# Computational design of a minibinder against an Alphaproteobacteria N-acetyltransferase domain

The target is an N-acetyltransferase domain-containing protein from Alphaproteobacteria: MTNIKIRPVRSGDWTQFEMLVAGICGFHGDTLGLTRTQFDSYAIGENAPVTVLVAETEDGILAGFVAGFPVYHFHEGKTIFEIQNLFVAEPFRRQRIGEVLMIYIMQTARRKDNAASFKLGALNWNETALEFYKQLGFKERNDIEGTKYLQLRTA

The starting binder, a 93-residue minibinder: DEDEEQMLKNIMKVLELQEELRELVKSPDSEDNAEKAEKVAQELFDTAAAIVIKMKEEGDEDSAEFFLDFFFRRALELKDNAELKERYKKLAQ

Computed backbone of the complex, before any changes:
């Protein structure tokens, strides 16, 4: 078991954090779009709009991260916290680091945002991720009755 | 820092116990497995209770309430769970 600690991401983490995000992009076949300016604006500081937690080894290596943000539902007076990314670098997998990151971001969202519930999306062909989330207690939302989701594309 | 290390250790232990319990429930065929599942469920409850109590001591009642259900859900699914249900109710107060 690798000895880790969980903490908020810091500005000094940029180089390692960029590499972790690139790992996600490689898995999905996407090109890395994150810039240092976006990182500093969205993820850093007490009032950052995105909550980002990292798993750091004793040697200062970032083993993985989890990111999410609150979505305020005014008509219900409730916050639903959306988990956008969860990634663990390959050398650190199967050590429960992903589960720990999930537990910590849920606690952070309860404390900071009074999150009433949590949601996420996973690729439908990724059975490993789907099983991981189901074991954490996530359930598929198969009934979106009466709602259409619309998109205006800009590029 | 020592509190943070102990919290992480407890969370890791709960996750290990949850997996062990899940596997025991999948292989239900022996009296030995039923006894092991009960022992694992009790240890899971003790460890999870320590986490929830610490959250309450830190004033984080909302997290304590949420994680009370989150950590104990698997143990409460055991066939003979009356004792665990009573312990859960006391902790939830």
């Amino acid at each position: 078991m690798t000895n880790i600690k969980i903490r908020p991401v810091r500005s000094g983490d940029w180089t390692q954090f960029e590499m972790l995000v690139a790992g996600i992009c490689g898995f999905h076949g996407d090109t890395l779009g994150l810039t240092r300016t976006q990182f500093d604006s969205y993820a850093i500081g007490e009032n950052a709009p995105v909550t980002v937690l990292v798993a750091e080894t004793e040697d200062g290596i970032l083993a993985g991260f989890v990111a999410g943000f609150p979505v305020y539902h005014f008509h219900e007076g409730k916050t639903i916290f959306e988990i956008q990314n969860l990634f663990v670098a390959e050398p650190f997998r199967r050590q429960r680091i992903g589960e720990v990151l999930m537990i910590y971001i849920m606690q952070t969202a309860r404390r900071k945002d009074n999150a009433a519930s949590f949601k996420l999306g996973a690729l439908n062909w990724n059975e490993t991720a789907l099983e991981f989330y189901k074991q954490l207690g996530f359930k598929e939302r198969n009934d979106i009755e009466g709602t259409k989701y619309l998109q205006l594309r800009t590029a | 820092d020592e509190d943070e290390e102990q919290m992480l250790k407890n969370i890791m232990k709960v996750l290990e116990l949850q997996e062990e319990l899940r596997e025991l429930v999948k292989s239900p065929d022996s009296e030995d497995n039923a006894e092991k599942a009960e022992k694992v469920a009790q240890e899971l409850f003790d460890t999870a209770a320590a986490i929830v109590i610490k959250m309450k001591e830190e004033g984080d009642e909302d997290s304590a309430e949420f994680f009370l259900d989150f950590f104990f859900r698997r143990a409460l699914e055991l066939k003979d769970n009356a004792e665990l249900k009573e312990r859960y109710k006391k902790l939830a107060q």

These are in silico predictions: the structures and the binding outcomes alike come from a model, not from measurement.

## 1. F66Y

The starting binder is the first template, meaning the best design so far, on which each candidate is built. The first mutation is F66Y, on the binder's helix 3. In the template, F66 lies against M106, R110 and F118 of the target. In silico, the F66Y variant's affinity declines relative to the template, which stays unchanged. Y66 keeps only R110, and nearby F70 and F71 lose their contacts with the target's M106 and I103 respectively. A likely reason is that the added hydroxyl is poorly suited to the apolar surface of M106 and F118.

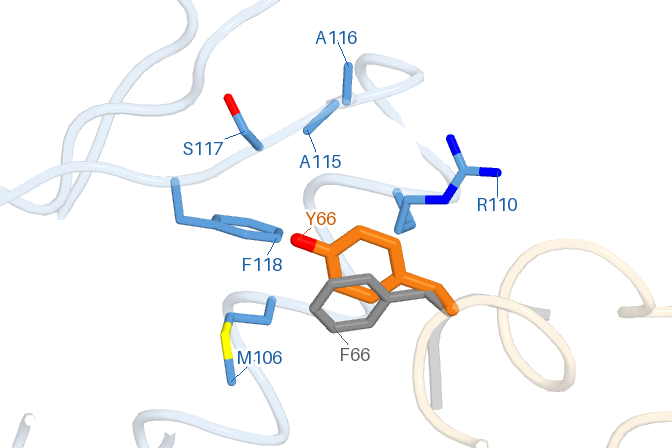
Close-up of F66Y, with the old side chain in gray, the new one in orange and target residues including M106, R110 and F118 in blue. Only one of the repeated predictions is pictured each time, with dashes for its possible hydrogen bonds; the text counts only contacts that most of the models share.

## 2. A50K

The next candidate carries A50K, on the binder's helix 2. A50 makes no steady contact with the target, so the mutation replaces a small apolar side chain with a long, positively charged one away from the interface. A50K is likely, relative to the template, beneficial for binding the target, and it is carried forward. K50 makes no steady target contact either, and F70 even loses its contact with the target's I103. The contacts therefore do not explain the predicted gain.

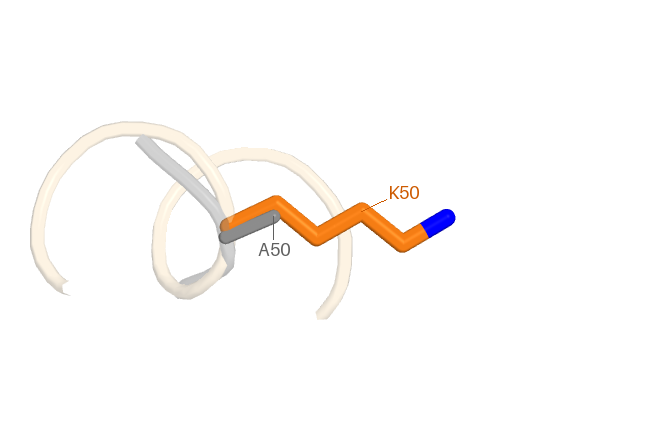
Close-up of A50K, where no target residue is close enough to be drawn.

## 3. F67Y/F70A

This candidate changes two helix 3 residues of the binder. In the template, F67 touches I103, M106 and Q107 of the target, while F70 rests on M106. If F67Y/F70A were made, binding of this binder to the target would probably be about the same, so the template is kept. Y67 holds on to I103 and Q107 and adds a hydrogen bond to Q107, whereas A70 makes only slight contact with the target's L136. The new hydrogen bond may offset the apolar contact lost with the smaller alanine, but the pair does not show what either mutation does alone.

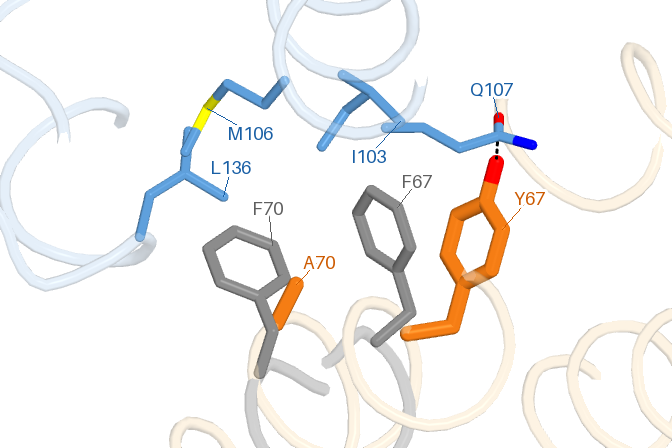
Close-up of F67Y/F70A, with target residues I103, M106, Q107 and L136.

## 4. M12Q/S63L

M12, on the binder's helix 1, packs against M1 and V100 of the target. S63, at the start of helix 3, only grazes Q107, R110 and R111. The candidate makes the first polar and the second apolar, as M12Q/S63L. The binder bearing both is predicted to engage the target far less tightly than the template does, and it is dropped. L63 gains firmer contact with all three of its target neighbors, but Q12 has only weak contacts left, and E19 loses its salt bridge with the target's R96. A polar side chain probably suits the apolar patch around M1 and V100 badly, though the two mutations are not separated here.

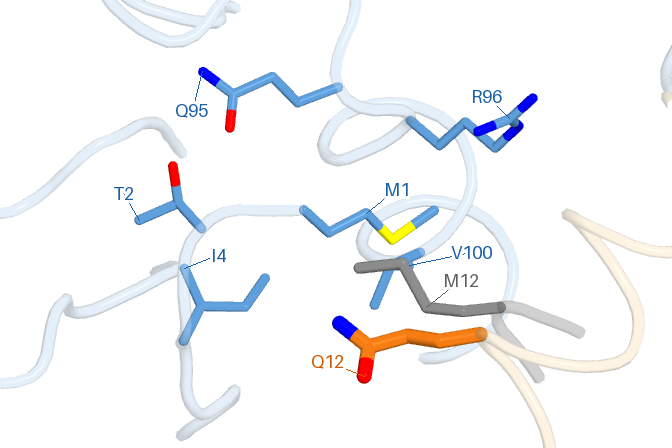
Close-up of M12Q, with target residues including M1, I4, R96 and V100.

## 5. E19Q/R22S

Both mutations lie on the binder's helix 1. E19 forms a salt bridge with the target's R96, and R22 packs on the target's Q135. Let's talk about E19Q/R22S: it is predicted to hurt binding to the target, and the template stands. Q19 still reaches R96 through a hydrogen bond, but without the negative charge that pairs with arginine. S22 is too short to keep a steady contact. Either loss could contribute, and the pair does not say which matters more.

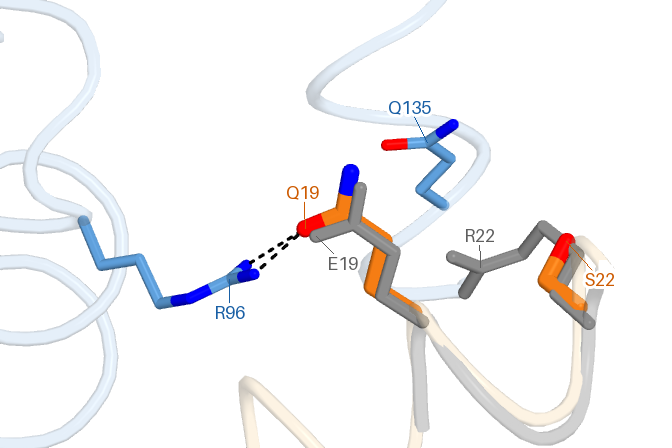
Close-up of E19Q/R22S, with target residues R96 and Q135.

## 6. E19Q/F71Y

E19Q returns, now joined by F71Y on helix 3. In the template, E19 forms its salt bridge with the target's R96, and F71 has a slight contact with the target's I103. Variant E19Q/F71Y behaves in the model as a severely compromised binder, so the template does not change. Q19 barely reaches R96 this time, while Y71 touches I103 about as lightly as phenylalanine did. R22 and D60 also lose their contacts with the target's Q135 and R111. The lost charge pairing is one plausible cause, but the tyrosine's share cannot be read from this pair.

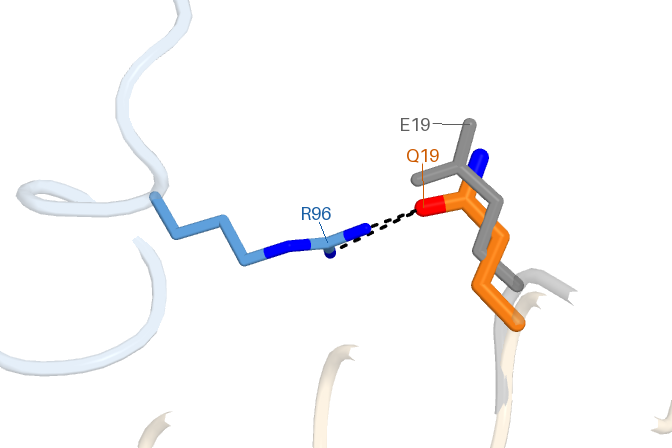
Close-up of E19Q, with target residue R96.

## 7. L8T/F67L

L8, on the binder's helix 1, packs against I4, V100 and Y104 of the target. F67, on helix 3, covers I103, M106 and Q107. The candidate trims both, as L8T/F67L. In silico, its affinity declines relative to the template, which is retained. T8 swaps its apolar packing for a hydrogen bond to Y104, and L67 keeps only faint contact with I103 and Q107. Both new side chains are smaller, which probably leaves the apolar target surface less well covered.

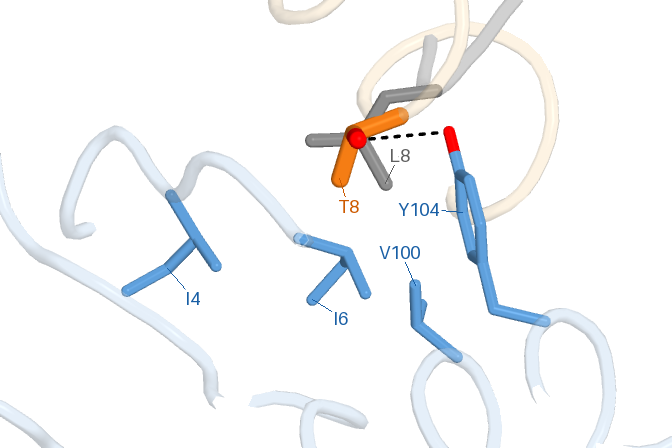
Close-up of L8T, with target residues I4, I6, V100 and Y104.

## 8. M12F/M55F

Two methionines of the binder become phenylalanines: M12 on helix 1, which sits on the target's M1 and V100, and M55 on helix 2, which sits on Q107. M12F/M55F is likely, relative to the template, beneficial for binding the target, and both mutations are carried forward. F12 keeps M1 and V100 and adds I4 and R96, while F55 makes only light contact with Q107. The larger aromatic ring at position 12 plausibly covers more of this patch, though M55F was not tested separately.

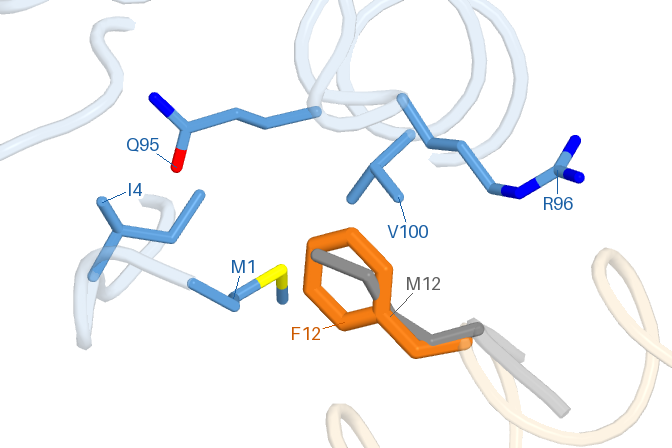
Close-up of M12F, with target residues including M1, I4, R96 and V100.

## 9. K79M

K79 lies in a loop of the binder and has no steady contact with the target. K79M replaces its charge with an apolar side chain. If K79M were made, binding of this binder to the target would probably be nearly untouched, and the template stays. M79 makes no steady contact either, which fits a position away from the interface.

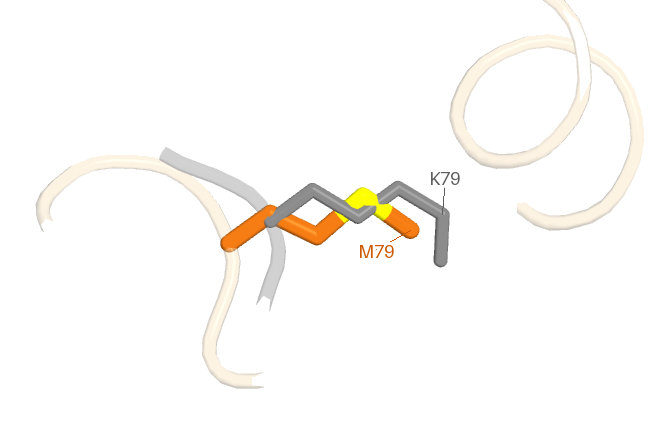
Close-up of K79M, where no target residue is close enough to be drawn.

## 10. E19R/R22N

In the current template, E19 only grazes the target's R96, and R22 only grazes Q135. This candidate reverses the charge at the first position and shortens the second, as E19R/R22N. The binder bearing them is predicted to engage the target far less tightly than the template does, and it is set aside. R19 places a positive charge near the positive R96, and N22 has no steady contact. The binder's E16 gains a salt bridge with R96, evidently without making up the deficit. Repulsion between like charges is a reasonable suspect, although R22N may also contribute.

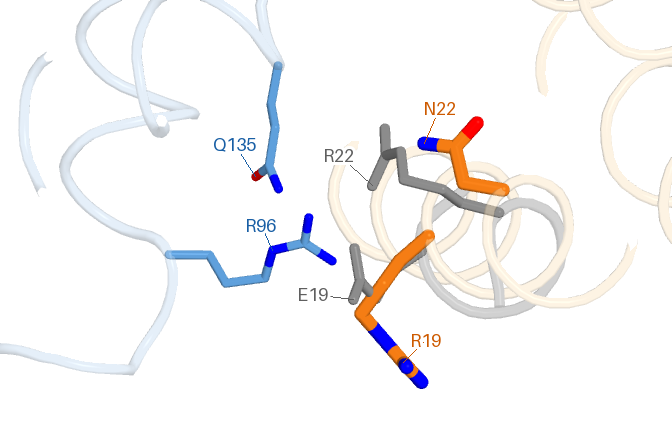
Close-up of E19R/R22N, with target residues R96 and Q135.

## 11. D62A/F67M

Both mutations are on the binder's helix 3. D62 packs on the target's R111, and F67 on I103 and Q107. Let's talk about D62A/F67M: it is predicted to help binding to the target, and it becomes part of the template. A62 now touches R110, and M67 keeps both of F67's contacts. Elsewhere, E65 forms a salt bridge with the target's R110, F66 regains F118 and F55 packs on Q107. The new charge pairing may account for part of the gain, but the two mutations cannot be ranked against each other.

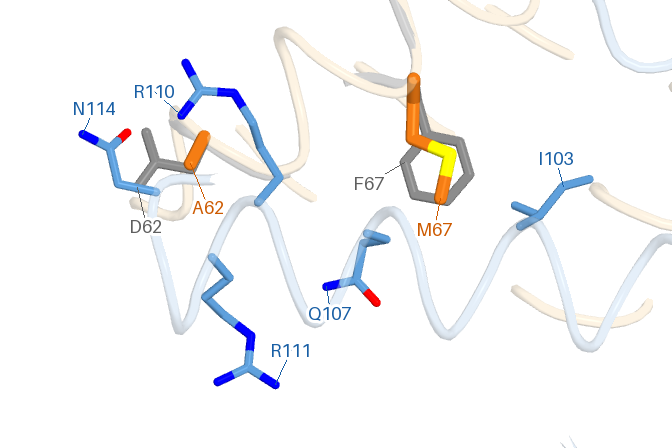
Close-up of D62A/F67M, with target residues including I103, Q107, R110 and R111.

## 12. F71Y

F71Y is now tested alone. In the template, the binder's F71 packs on the target's I103. Variant F71Y behaves in the model as a severely compromised binder, and the template is kept. Y71 still packs on I103, so the listed contacts do not explain the size of the drop. The polar hydroxyl beside an apolar residue is a possible cause, no more.

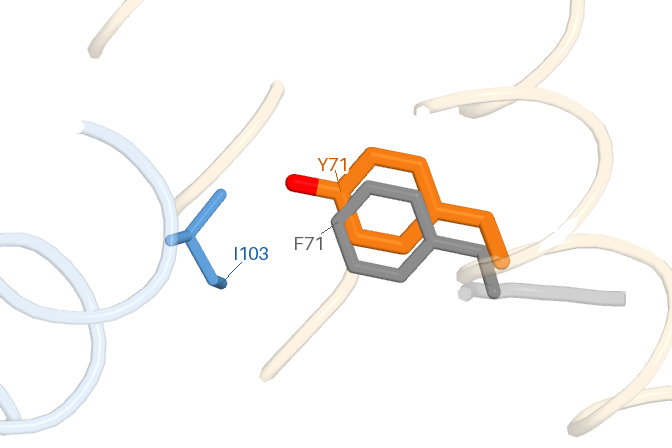
Close-up of F71Y, with target residue I103.

## 13. L15V/E19R

L15, on the binder's helix 1, packs on R96, E99 and I103 of the target, while E19 only grazes R96. The candidate combines a smaller apolar side chain with a charge reversal, as L15V/E19R. In silico, its affinity is about on par with the template's, so nothing is carried forward. V15 loses I103, but the binder's I11 gains it. R19 packs on R96 despite the like charge, and R22 packs on Q135. These gains may balance the losses, and E19R is evidently not ruinous in every setting.

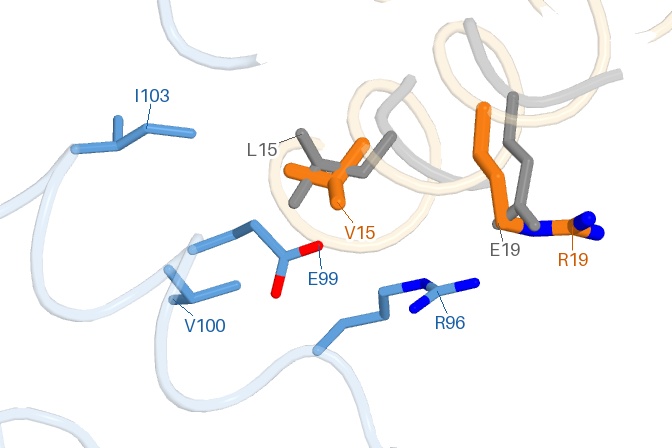
Close-up of L15V/E19R, with target residues R96, E99, V100 and I103.

## 14. F66V

Position 66 is revisited with F66V. In the template, the binder's F66 packs on M106, Q107, R110 and F118 of the target. F66V is likely, relative to the template, highly detrimental to binding the target, and it is rejected. V66 keeps M106 and R110 but loses Q107 and F118. Valine is apolar yet much smaller than phenylalanine, so it probably cannot fill the same space.

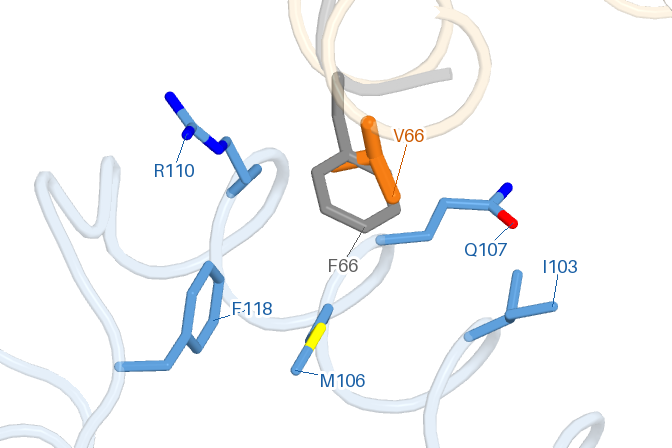
Close-up of F66V, with target residues including M106, Q107, R110 and F118.

## 15. E19K/F70Y

E19 again only grazes the target's R96, while F70, on helix 3, packs on I103, M106 and L136. The candidate is E19K/F70Y. If it were made, binding of this binder to the target would probably be compromised, and the template remains. K19 packs on R96 but brings a like charge close to it, and Y70 loses L136. Either change could weaken the interface, and the pair leaves their shares open.

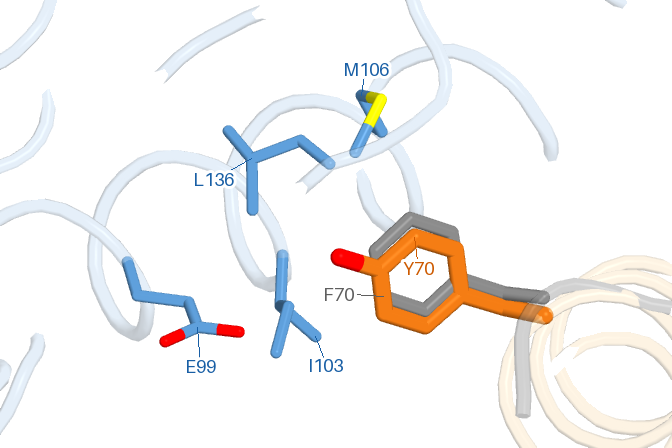
Close-up of F70Y, with target residues E99, I103, M106 and L136.

## The final design

The best design is the template from candidate 11, carrying A50K, M12F, M55F, D62A and F67M. Its predicted binding is far better than that of the starting binder.

Final binder sequence: DEDEEQMLKNIFKVLELQEELRELVKSPDSEDNAEKAEKVAQELFDTAAKIVIKFKEEGDEASAEFMLDFFFRRALELKDNAELKERYKKLAQ

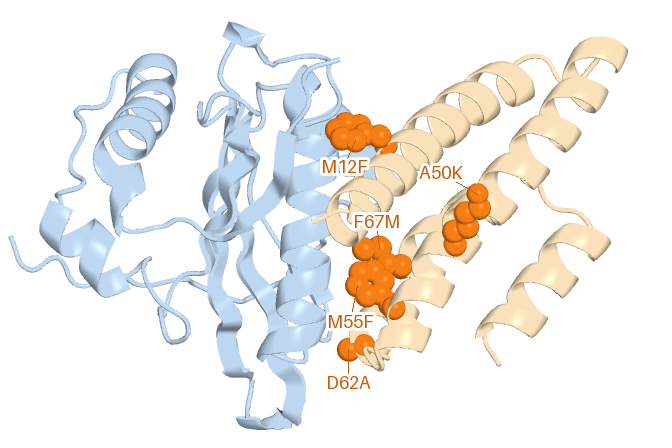
The whole final complex, with the target in pale blue, the binder in pale orange and the side chains that differ from the start as orange spheres.

## What this target wants from a binder

The predictions favor a binder that lays two helices along the target's 99–111 stretch. On helix 1, L8, I11, F12 and L15 supply apolar contacts to I4, V100, I103 and Y104 of the target. Position 12 appears to favor a large apolar side chain: the candidate with phenylalanine there gains and the one with glutamine falls sharply, though each had a partner mutation. Valine at 15 seems tolerable in the one pair that tested it.

On helix 3, F66 is the clearest requirement. Tyrosine and valine both lose there as single mutations, so the position seems to need a side chain both large and fully apolar. F71 should also stay, since tyrosine alone is strongly unfavorable even with its contact intact. Position 67 is more flexible: methionine appears in a winning pair and tyrosine in a neutral one. F70 is best kept, with less certainty, because its replacements were only tested in pairs.

The target's arginines favor acidic partners, as D60 with R111 and E65 with R110 show in the final model. Near R96, replacing E19 never produced a gain, but the results range from neutral to much worse and always involve a second mutation. Keeping the acid is therefore the cautious choice.

Above all, the predictions advise against putting polar groups on the apolar patches or shrinking F66. Positions without target contact, such as 50 and 79, are freer to change, but A50K is a reminder that contacts alone do not account for every predicted gain.